# Designing a minibinder against a PilT protein domain protein: trial notes

The target was a PilT protein domain protein from Bacteria, and the binder was a minibinder of 68 residues.

Target sequence: MYAIDTNVLIRYIIEDDPEQAQKATEAIEQLTTEKQGFISCIVLCELNWVLKTAYKISKPERVATLQKVLSVPVFEIEQLDCCLKALRRYEKGKADFSDYLIQQIGEKHGYEILLTFDQKASRETGFQCPF

Starting binder sequence: NRERVRELRRRADRLLDEQEGIDEPRPPLPPVPPNIRFGPYDSVENFSDAGLEAQIRKLERLIARLEQ

Predicted starting complex, target first:
């Protein structure tokens, strides 16, 4: 099983640098269902941030893109259940995707409340501002 | 098989809706932007037989975890 970093994933799905896109495509197309590529929670969070800030992609379109990543058969997704729950909350909520993912992973381990200084996030279920 | 994958995806979606307490229809997600591509993974219609089997196993593991 191979781990995929954020830049390789970006070059694979976005073709704004043809030379790097070709290299990333060659790497991803070597993956099989027996030799999968591991996608970590950090990579998903970084992907969302890059799509937002560098490519100015709208939140609904970023959610759709992340959903596609989670559905690729040759990808093994870290904490897939947490990622899906976080993505659904992100779709409807005002916190950052990473905050929902942190909260979902914590909740899975029995830590139901995320402490945050983010004022808007602290109003949502499972979040609390310590002041 | 493609229909089995679609059936499992619908079941996983129902489980996620129940856990969120959703009682309203979710609006459909837009398509990904035209400058974003997944090649052979753009659609379940393009999955190989091995890809479909792997997706079924992935979805079955997911559903088992969601049902716990």
């Amino acid at each position: 099983m191979y781990a995929i970093d954020t830049n390789v994933l970006i070059r694979y799905i976005i073709e704004d640098d043809p030379e790097q896109a070709q290299k990333a495509t060659e790497a991803i197309e070597q993956l099989t269902t027996e030799k999968q590529g591991f996608i970590s929670c950090i990579v998903l969070c970084e992907l969302n941030w890059v799509l937002k800030t560098a490519y100015k992609i709208s939140k609904p379109e970023r959610v759709a893109t992340l959903q596609k990543v989670l559905s690729v058969p040759v990808f093994e997704i870290e904490q897939l259940d947490c990622c899906l729950k976080a993505l659904r909350r992100y779709e409807k909520g005002k916190a950052d995707f990473s905050d929902y993912l942190i909260q979902q992973i914590g909740e899975k381990h029995g830590y139901e409340i995320l402490l945050t200084f983010d004022q808007k996030a602290s109003r949502e279920t499972g979040f609390q501002c310590p002041f | 098989n493609r229909e089995r994958v679609r059936e499992l995806r619908r079941r996983a979606d129902r489980l996620l809706d129940e856990q969120e307490g959703i009682d309203e229809p979710r609006p459909p997600l837009p398509p990904v932007p035209p400058n974003i591509r997944f090649g052979p993974y753009d659609s379940v219609e393009n999955f190989s037989d091995a890809g479909l089997e792997a997706q079924i196993r992935k979805l079955e593991r997911l559903i088992a975890r969601l049902e716990q």

## The site

Both the structures and the verdicts on binding described here came from computation; nothing was measured at the bench.

The binder lay across several pieces of the target: a loop around Ile13 to Glu15, a helix running from Pro60 to Ser71, the turn at Val72 to Val74 with the strand after it, and a helix from Leu80 to Lys92. That last helix carried much positive charge, with Lys85, Arg88, Arg89 and Lys92 near one another.

The starting binder met this surface with two helices and the long loop between them. In helix 1, Asp13, Asp17 and Glu20 formed salt bridges with the target's Arg88, and Leu16 lay against Lys85 and Arg88. In the loop, Ile36 and Phe38 covered nonpolar target residues, while Arg37 paired with the target's Glu15. In helix 2, Lys58 hydrogen-bonded to the target's backbone at Val72 and Phe75, and Leu62 sat against Asp81 and Leu84.

Each trial below edited the running best, meaning the best design up to that point.

## The two helices and the long loop

Trial 1 combined L16W, A50S, K58W and L62I. The verdict on the set was greatly reduced binding, as predicted, and the running best stayed. Before the edits, Leu16 and Leu62 made nonpolar contacts, Lys58 held the target's backbone and touched Leu80, and Ala50 only grazed Thr33. Afterwards the model no longer placed the binder reliably, so no new contacts could be read. Bulky tryptophans at two contact positions may have been hard to fit, but the trial did not separate the four edits.

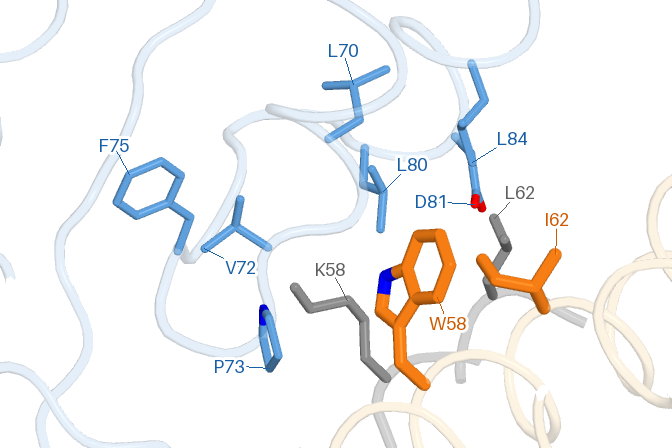
Close-up of K58W and L62I with target residues Leu70, Val72, Pro73, Phe75, Leu80, Asp81 and Leu84; the old side chains are gray, the new ones orange and the target's residues blue. Here and below, any dashes link polar atoms that lie close in one sampled model; the text counts only contacts that most of the models share.

Trial 2 paired P33N with R37W, both in the loop. Together they left the binder's hold on the target much looser than the running best's, by prediction, and were dropped. Pro33 had rested on the target's Ile57 and Glu61; Asn33 kept only a faint touch on Glu61. Residue 37 kept its backbone-to-backbone hydrogen bond with Ile13, but the salt bridge to Glu15 was gone. Tryptophan has no positive charge to offer that glutamate, a likely part of the loss.

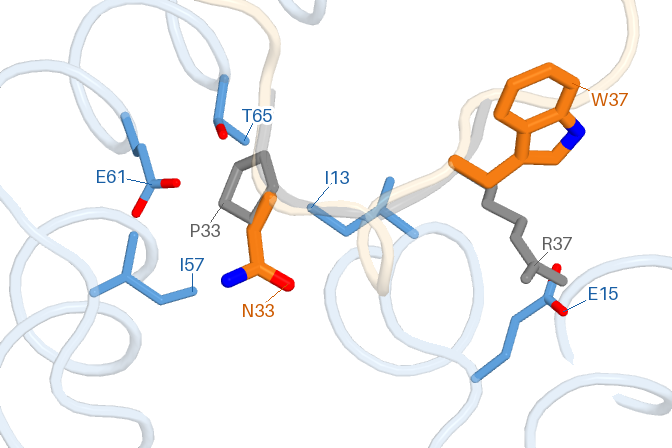
Close-up of R37W and P33N with target residues Ile13, Glu15, Ile57, Glu61 and Thr65.

Trial 3 joined D13R in helix 1 to F38E in the loop. The way I see it, the pair was a heavy loss for predicted binding, and the running best was kept. Asp13 had formed a salt bridge with the target's Arg88, while Phe38 had lain against Ile13, Lys68, Val69 and Val72. No dependable placement came out of the model for the edited binder. Both changes looked unfavorable on simple grounds: arginine would repel Arg88, and a charged glutamate suits a largely nonpolar patch poorly.

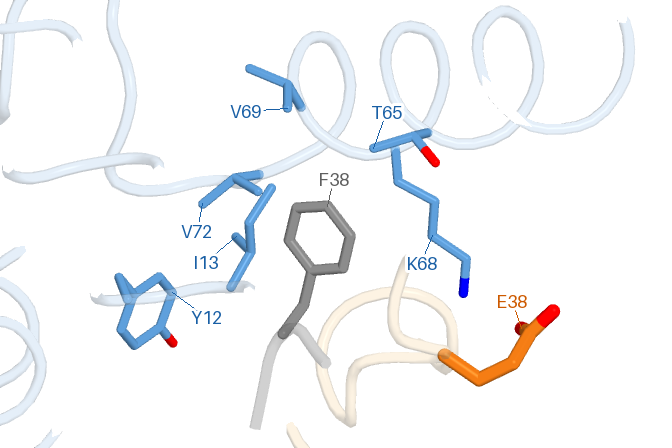
Close-up of F38E, the variant laid onto the earlier design's pose, with target residues Tyr12, Ile13, Thr65, Lys68, Val69 and Val72.

Trial 4 put R26W together with I36A, again in the loop. Annotation for the pair: strongly affinity-reducing, as computed, so neither edit was carried forward. Arg26 had bridged to the target's Glu91 despite sitting near the like-charged Arg88, and Ile36 had filled space against Ile13, Ile57 and Thr65. The edited complex was not modelled with any certainty. Tryptophan could not replace the salt bridge, and alanine offered less nonpolar surface; either could have contributed.

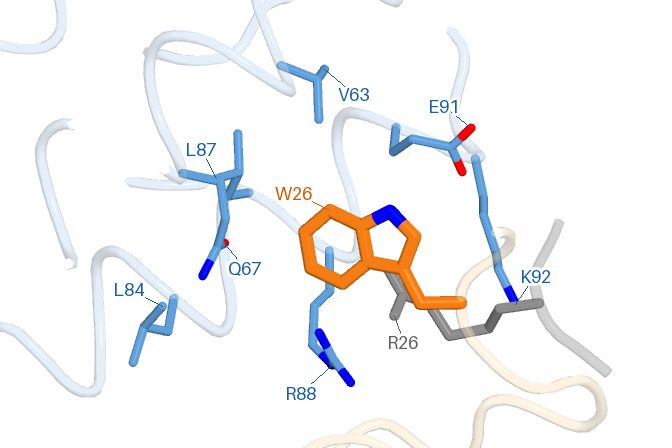
Close-up of R26W with target residues Val63, Gln67, Leu84, Leu87, Arg88, Glu91 and Lys92.

## The loop from residue 30 to residue 42

Trial 5 tested D42Y at the end of the loop with L66N in helix 2. The verdict on the pair was essentially unchanged binding, by prediction, and the running best stood. The backbone of residue 42 still hydrogen-bonded to the target's Lys68, and the new tyrosine also lay against that lysine. Asn66 gained a hydrogen bond to Asp81, where Leu66 had made only slight contact. Salt bridges from the binder's Asp13 and Arg26 disappeared, so gains and losses may have roughly cancelled.

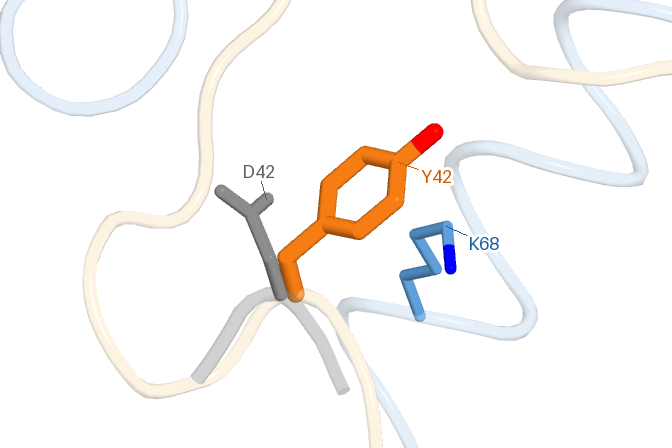
Close-up of D42Y with target residue Lys68.

Trial 6 made P30A and Y41F. These left the hold of the binder on the target about as it was in the running best, according to the model, and they were not adopted. Ala30 still touched the target's Pro60 but no longer Glu61. Phe41 kept all of Tyr41's contacts, with Val72, Pro73 and Val74. The ring apparently mattered more there than the hydroxyl, since removing the latter cost no listed contact.

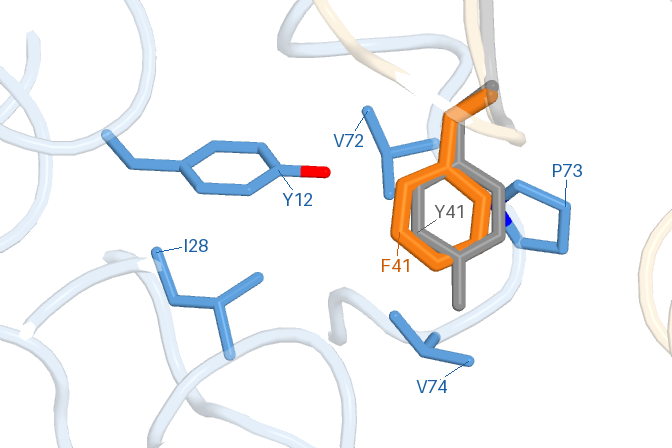
Close-up of Y41F with target residues Tyr12, Ile28, Val72, Pro73 and Val74.

Trial 7 brought back P33N, now with R65Q in helix 2. The way I see it, this was a loss for binding, as predicted, and the running best remained. Asn33 held on to the target's Ile57 this time but lost Glu61, and Gln65 only brushed Asp81, which Arg65 had covered more fully. Glutamine is shorter than arginine and uncharged, which may have weakened that contact, though the two edits were not tested apart.

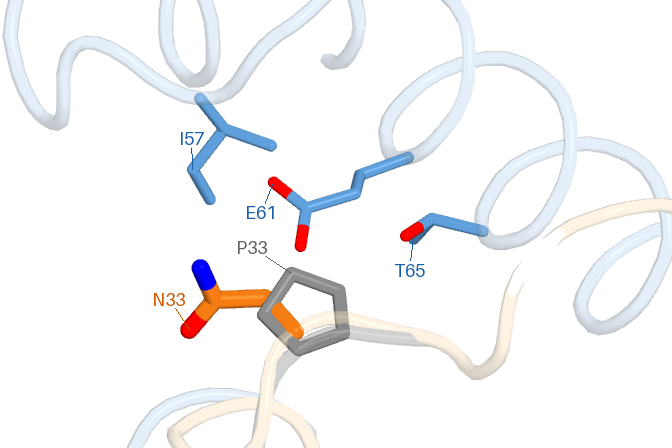
Close-up of P33N with target residues Ile57, Glu61 and Thr65.

Trial 8 combined N1Q, R9Q, F38L and G51A. Annotation for the set: affinity-enhancing, as predicted, and all four edits passed into the new running best. Leu38 kept the backbone hydrogen bond to the target's Tyr12 and the contact with Lys68, but gave up Ile13, Val69 and Val72. Ala51 settled against Pro73, where Gly51 had barely reached. Residues 1 and 9 had no steady contact after the edits. Alanine's small nonpolar side chain suits a proline, but the gain belonged to the set as a whole.

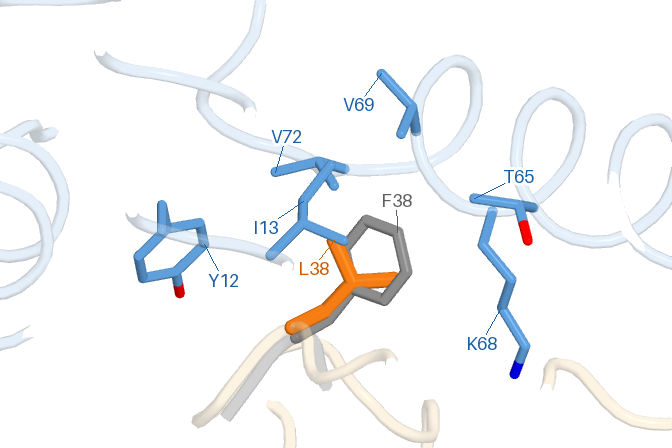
Close-up of F38L with target residues Tyr12, Ile13, Thr65, Lys68, Val69 and Val72.

## Helix 1 and the loop's arginine

Trial 9 tried L16F in helix 1 with L66E in helix 2. The verdict on the pair was much reduced predicted binding, and both were left out. Phe16 touched the target's Asp81, Leu84 and Lys85 but no longer Arg88. Glu66 gained a salt bridge with Lys85 while sitting near the like-charged Asp81. Elsewhere, the binder's Gln55 lost its hydrogen bond to the backbone of Ser71. The larger ring and the added negative charge were both possible causes.

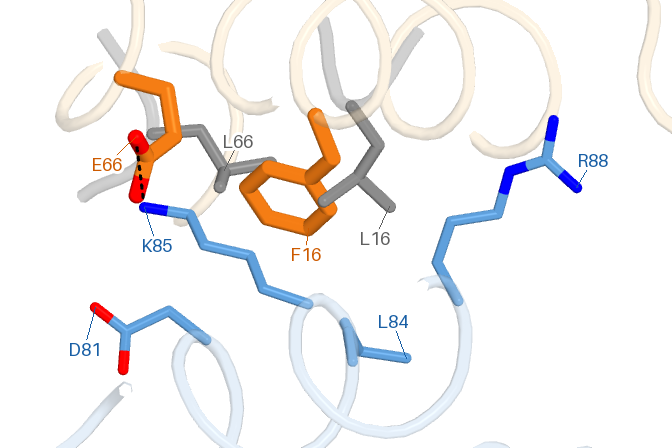
Close-up of L16F and L66E with target residues Asp81, Leu84, Lys85 and Arg88.

Trial 10 paired R37M in the loop with L62N in helix 2. By prediction, they left the binder's hold far looser than the running best's, and neither was kept. Arg37 had formed salt bridges with the target's Glu15 and Glu29, along with hydrogen bonds to Thr25 and the backbone of Tyr12. Met37 retained only the backbone-to-backbone bond with Ile13 and contact with Glu15. Asn62 kept Leu80 but lost Asp81 and Leu84. An uncharged side chain at 37 and a polar one at 62 both fitted their surroundings less well.

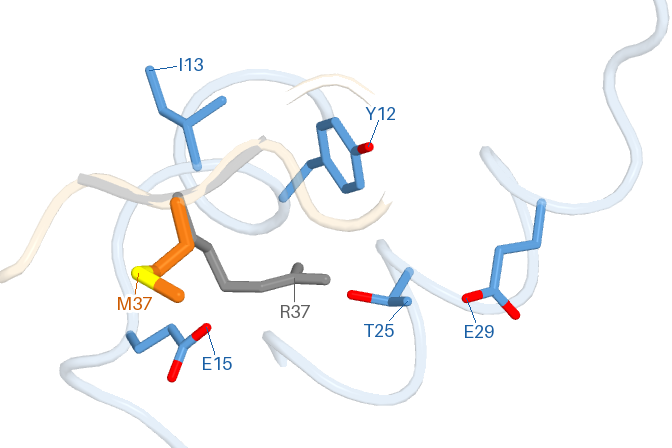
Close-up of R37M with target residues Tyr12, Ile13, Glu15, Thr25 and Glu29.

Trial 11 made L16I and K58Q. The way I see it, this was close to a non-event for predicted binding, and the running best did not change. Ile16 contacted the target's Leu84, Lys85 and Arg88, much as Leu16 had. Gln58 lost the side-chain hydrogen bonds to the backbone at Leu70, Val72 and Phe75, keeping only Leu80. The listed contacts do not explain why losing those bonds cost so little.

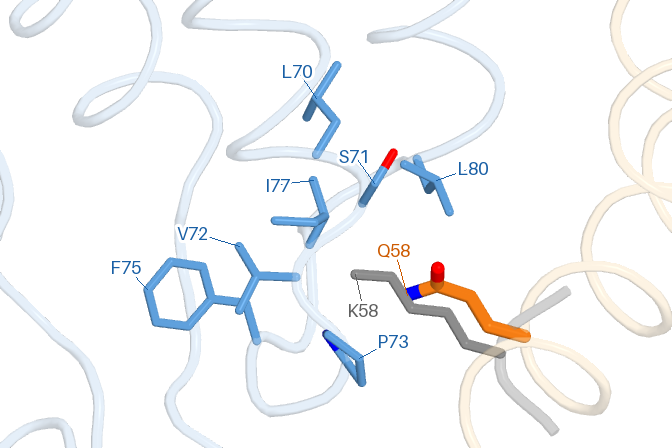
Close-up of K58Q with target residues Leu70, Ser71, Val72, Pro73, Phe75, Ile77 and Leu80.

Trial 12 joined E20L in helix 1 to P30A in the loop. Annotation for the pair: affinity-enhancing, as modelled, and both edits entered the running best. Glu20 had formed a salt bridge with the target's Arg88; Leu20 instead lay against Lys85, Arg88 and Arg89. Ala30 kept Pro60 and lost Glu61, as it had before. Leucine could rest on the nonpolar stretches of those long side chains, which may have made up for the lost charge pair, though the trial did not isolate it.

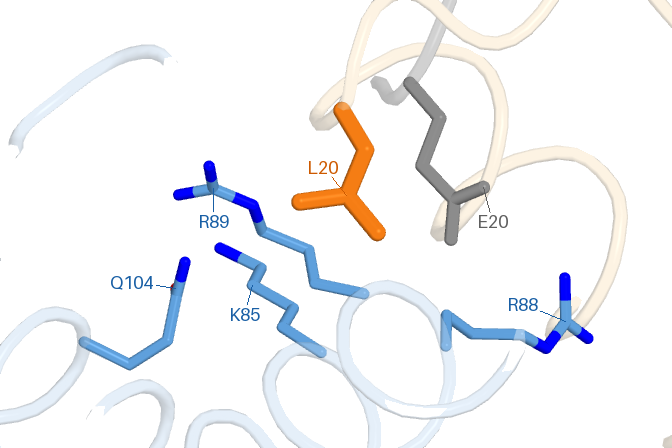
Close-up of E20L with target residues Lys85, Arg88, Arg89 and Gln104.

## The loop's leucine and both helix faces

Trial 13 combined L29E and D42S in the loop. The verdict on the pair was reduced binding, by prediction, and the running best held. Leu29 had lain against the target's Gln67; Glu29 made only slight contact there and with Ala64. Ser42 kept the backbone hydrogen bond to Lys68. The binder's Arg26 also lost its hydrogen bond to Gln67. A charged side chain gaining no partner was a plausible cost.

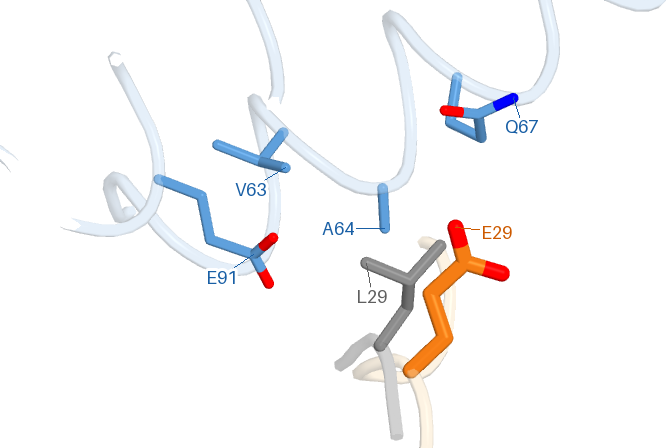
Close-up of L29E with target residues Val63, Ala64, Gln67 and Glu91.

Trial 14 placed L16E beside D17Y in helix 1. Together they left the hold on the target looser than the running best's, as computed, and were discarded. Glu16 gained a salt bridge with the target's Arg88 but lost contact with Lys85. Tyr17 gave up its own salt bridge with Arg88 and lay against Arg88 and Lys92 instead. The binder's Asp13 lost its bridge to Arg88 too, so the new charge pair probably did not make up for the old ones.

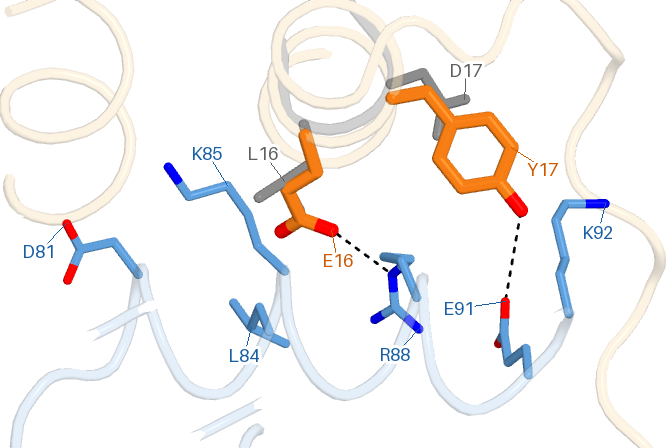
Close-up of L16E and D17Y with target residues Asp81, Leu84, Lys85, Arg88, Glu91 and Lys92.

Trial 15 tested P33A in the loop with L62F in helix 2. The way I see it, this was a large loss for predicted binding, and the running best stayed in place. Ala33 kept both of Pro33's contacts, Ile57 and Glu61. Phe62 still met the target's Asp81 and Leu84 but lost Leu80. The bulkier ring may have fitted this spot less well, although the edits were made together.

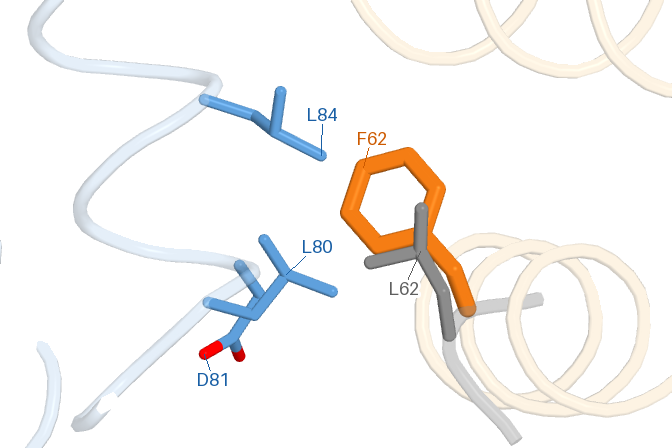
Close-up of L62F with target residues Leu80, Asp81 and Leu84.

Trial 16 paired L16I with Q19N in helix 1. Annotation for the pair: affinity-enhancing, by prediction, and both edits were carried into the running best. Ile16 kept the same three target contacts as Leu16: Leu84, Lys85 and Arg88. Asn19 lost the hydrogen bond to Lys85 and barely reached it, and Asp13's salt bridge with Arg88 went as well. The binder's Ile22 gained contact with Arg88, but the contacts as a whole do not account for the improvement.

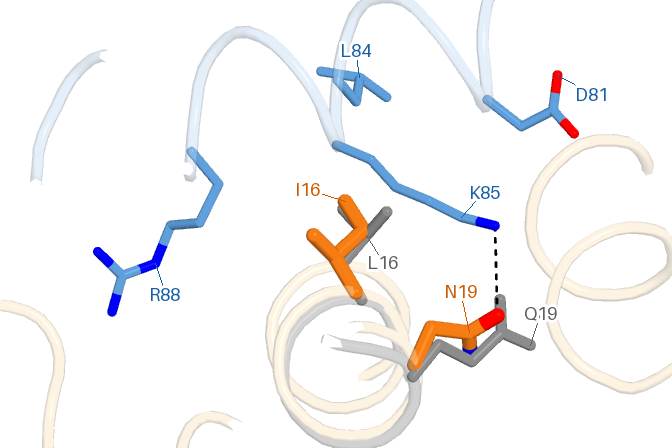
Close-up of L16I and Q19N with target residues Asp81, Leu84, Lys85 and Arg88.

The design from trial 16 was the overall best, with predicted binding far better than the start's. It carried N1Q, R9Q, L16I, Q19N, E20L, P30A, F38L and G51A.

Final binder sequence: QRERVRELQRRADRLIDENLGIDEPRPPLAPVPPNIRLGPYDSVENFSDAALEAQIRKLERLIARLEQ

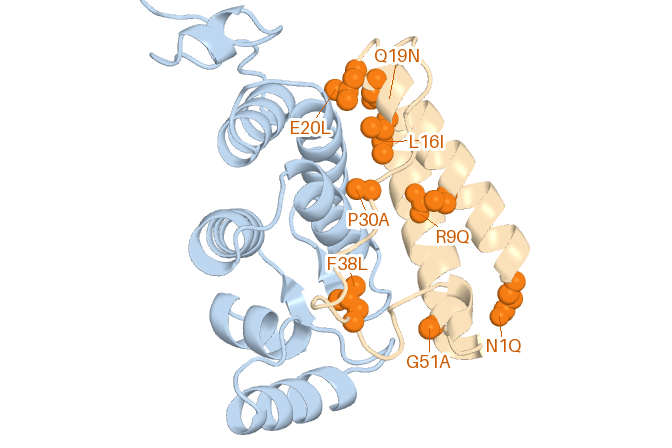
The whole final complex, with the target pale blue, the binder pale orange and the side chains that differ from the start shown as orange spheres.

## What this target wants from a binder

Against the target's Leu84, Lys85 and Arg88, the predictions favored a mid-sized nonpolar side chain at binder position 16. Leucine and isoleucine both served, while the sets containing tryptophan, phenylalanine or glutamate there all lost. Leucine at position 20 belonged to a winning pair, so not every contact with this positive helix had to be a salt bridge. Asp17 still supplied one to Arg88 in the final design.

Leucine at position 62 looked worth keeping against Leu80, Asp81 and Leu84: isoleucine, asparagine and phenylalanine each appeared in a heavy loss, though always with other edits. Arginine at position 37 was favored beside the target's Glu15, since both trials that replaced it with an uncharged residue fared far worse, again in company.

In the rest of the loop, nonpolar side chains suited positions 29, 36 and 38, with leucine acceptable at 38. Proline at 33 was the safer choice over asparagine, an aromatic ring suited 41, and alanine was tolerated at 30. Near Pro73, a small alanine at 51 was part of a winning set. Lys58 made several hydrogen bonds, yet glutamine there cost little in its one trial.

The things to avoid, as far as the predictions go, were negative charge at 29 or 38, oversized rings at 16 or 62, and loss of the positive charge at 37. Because every trial changed more than one residue, these remain leanings to be tested one edit at a time.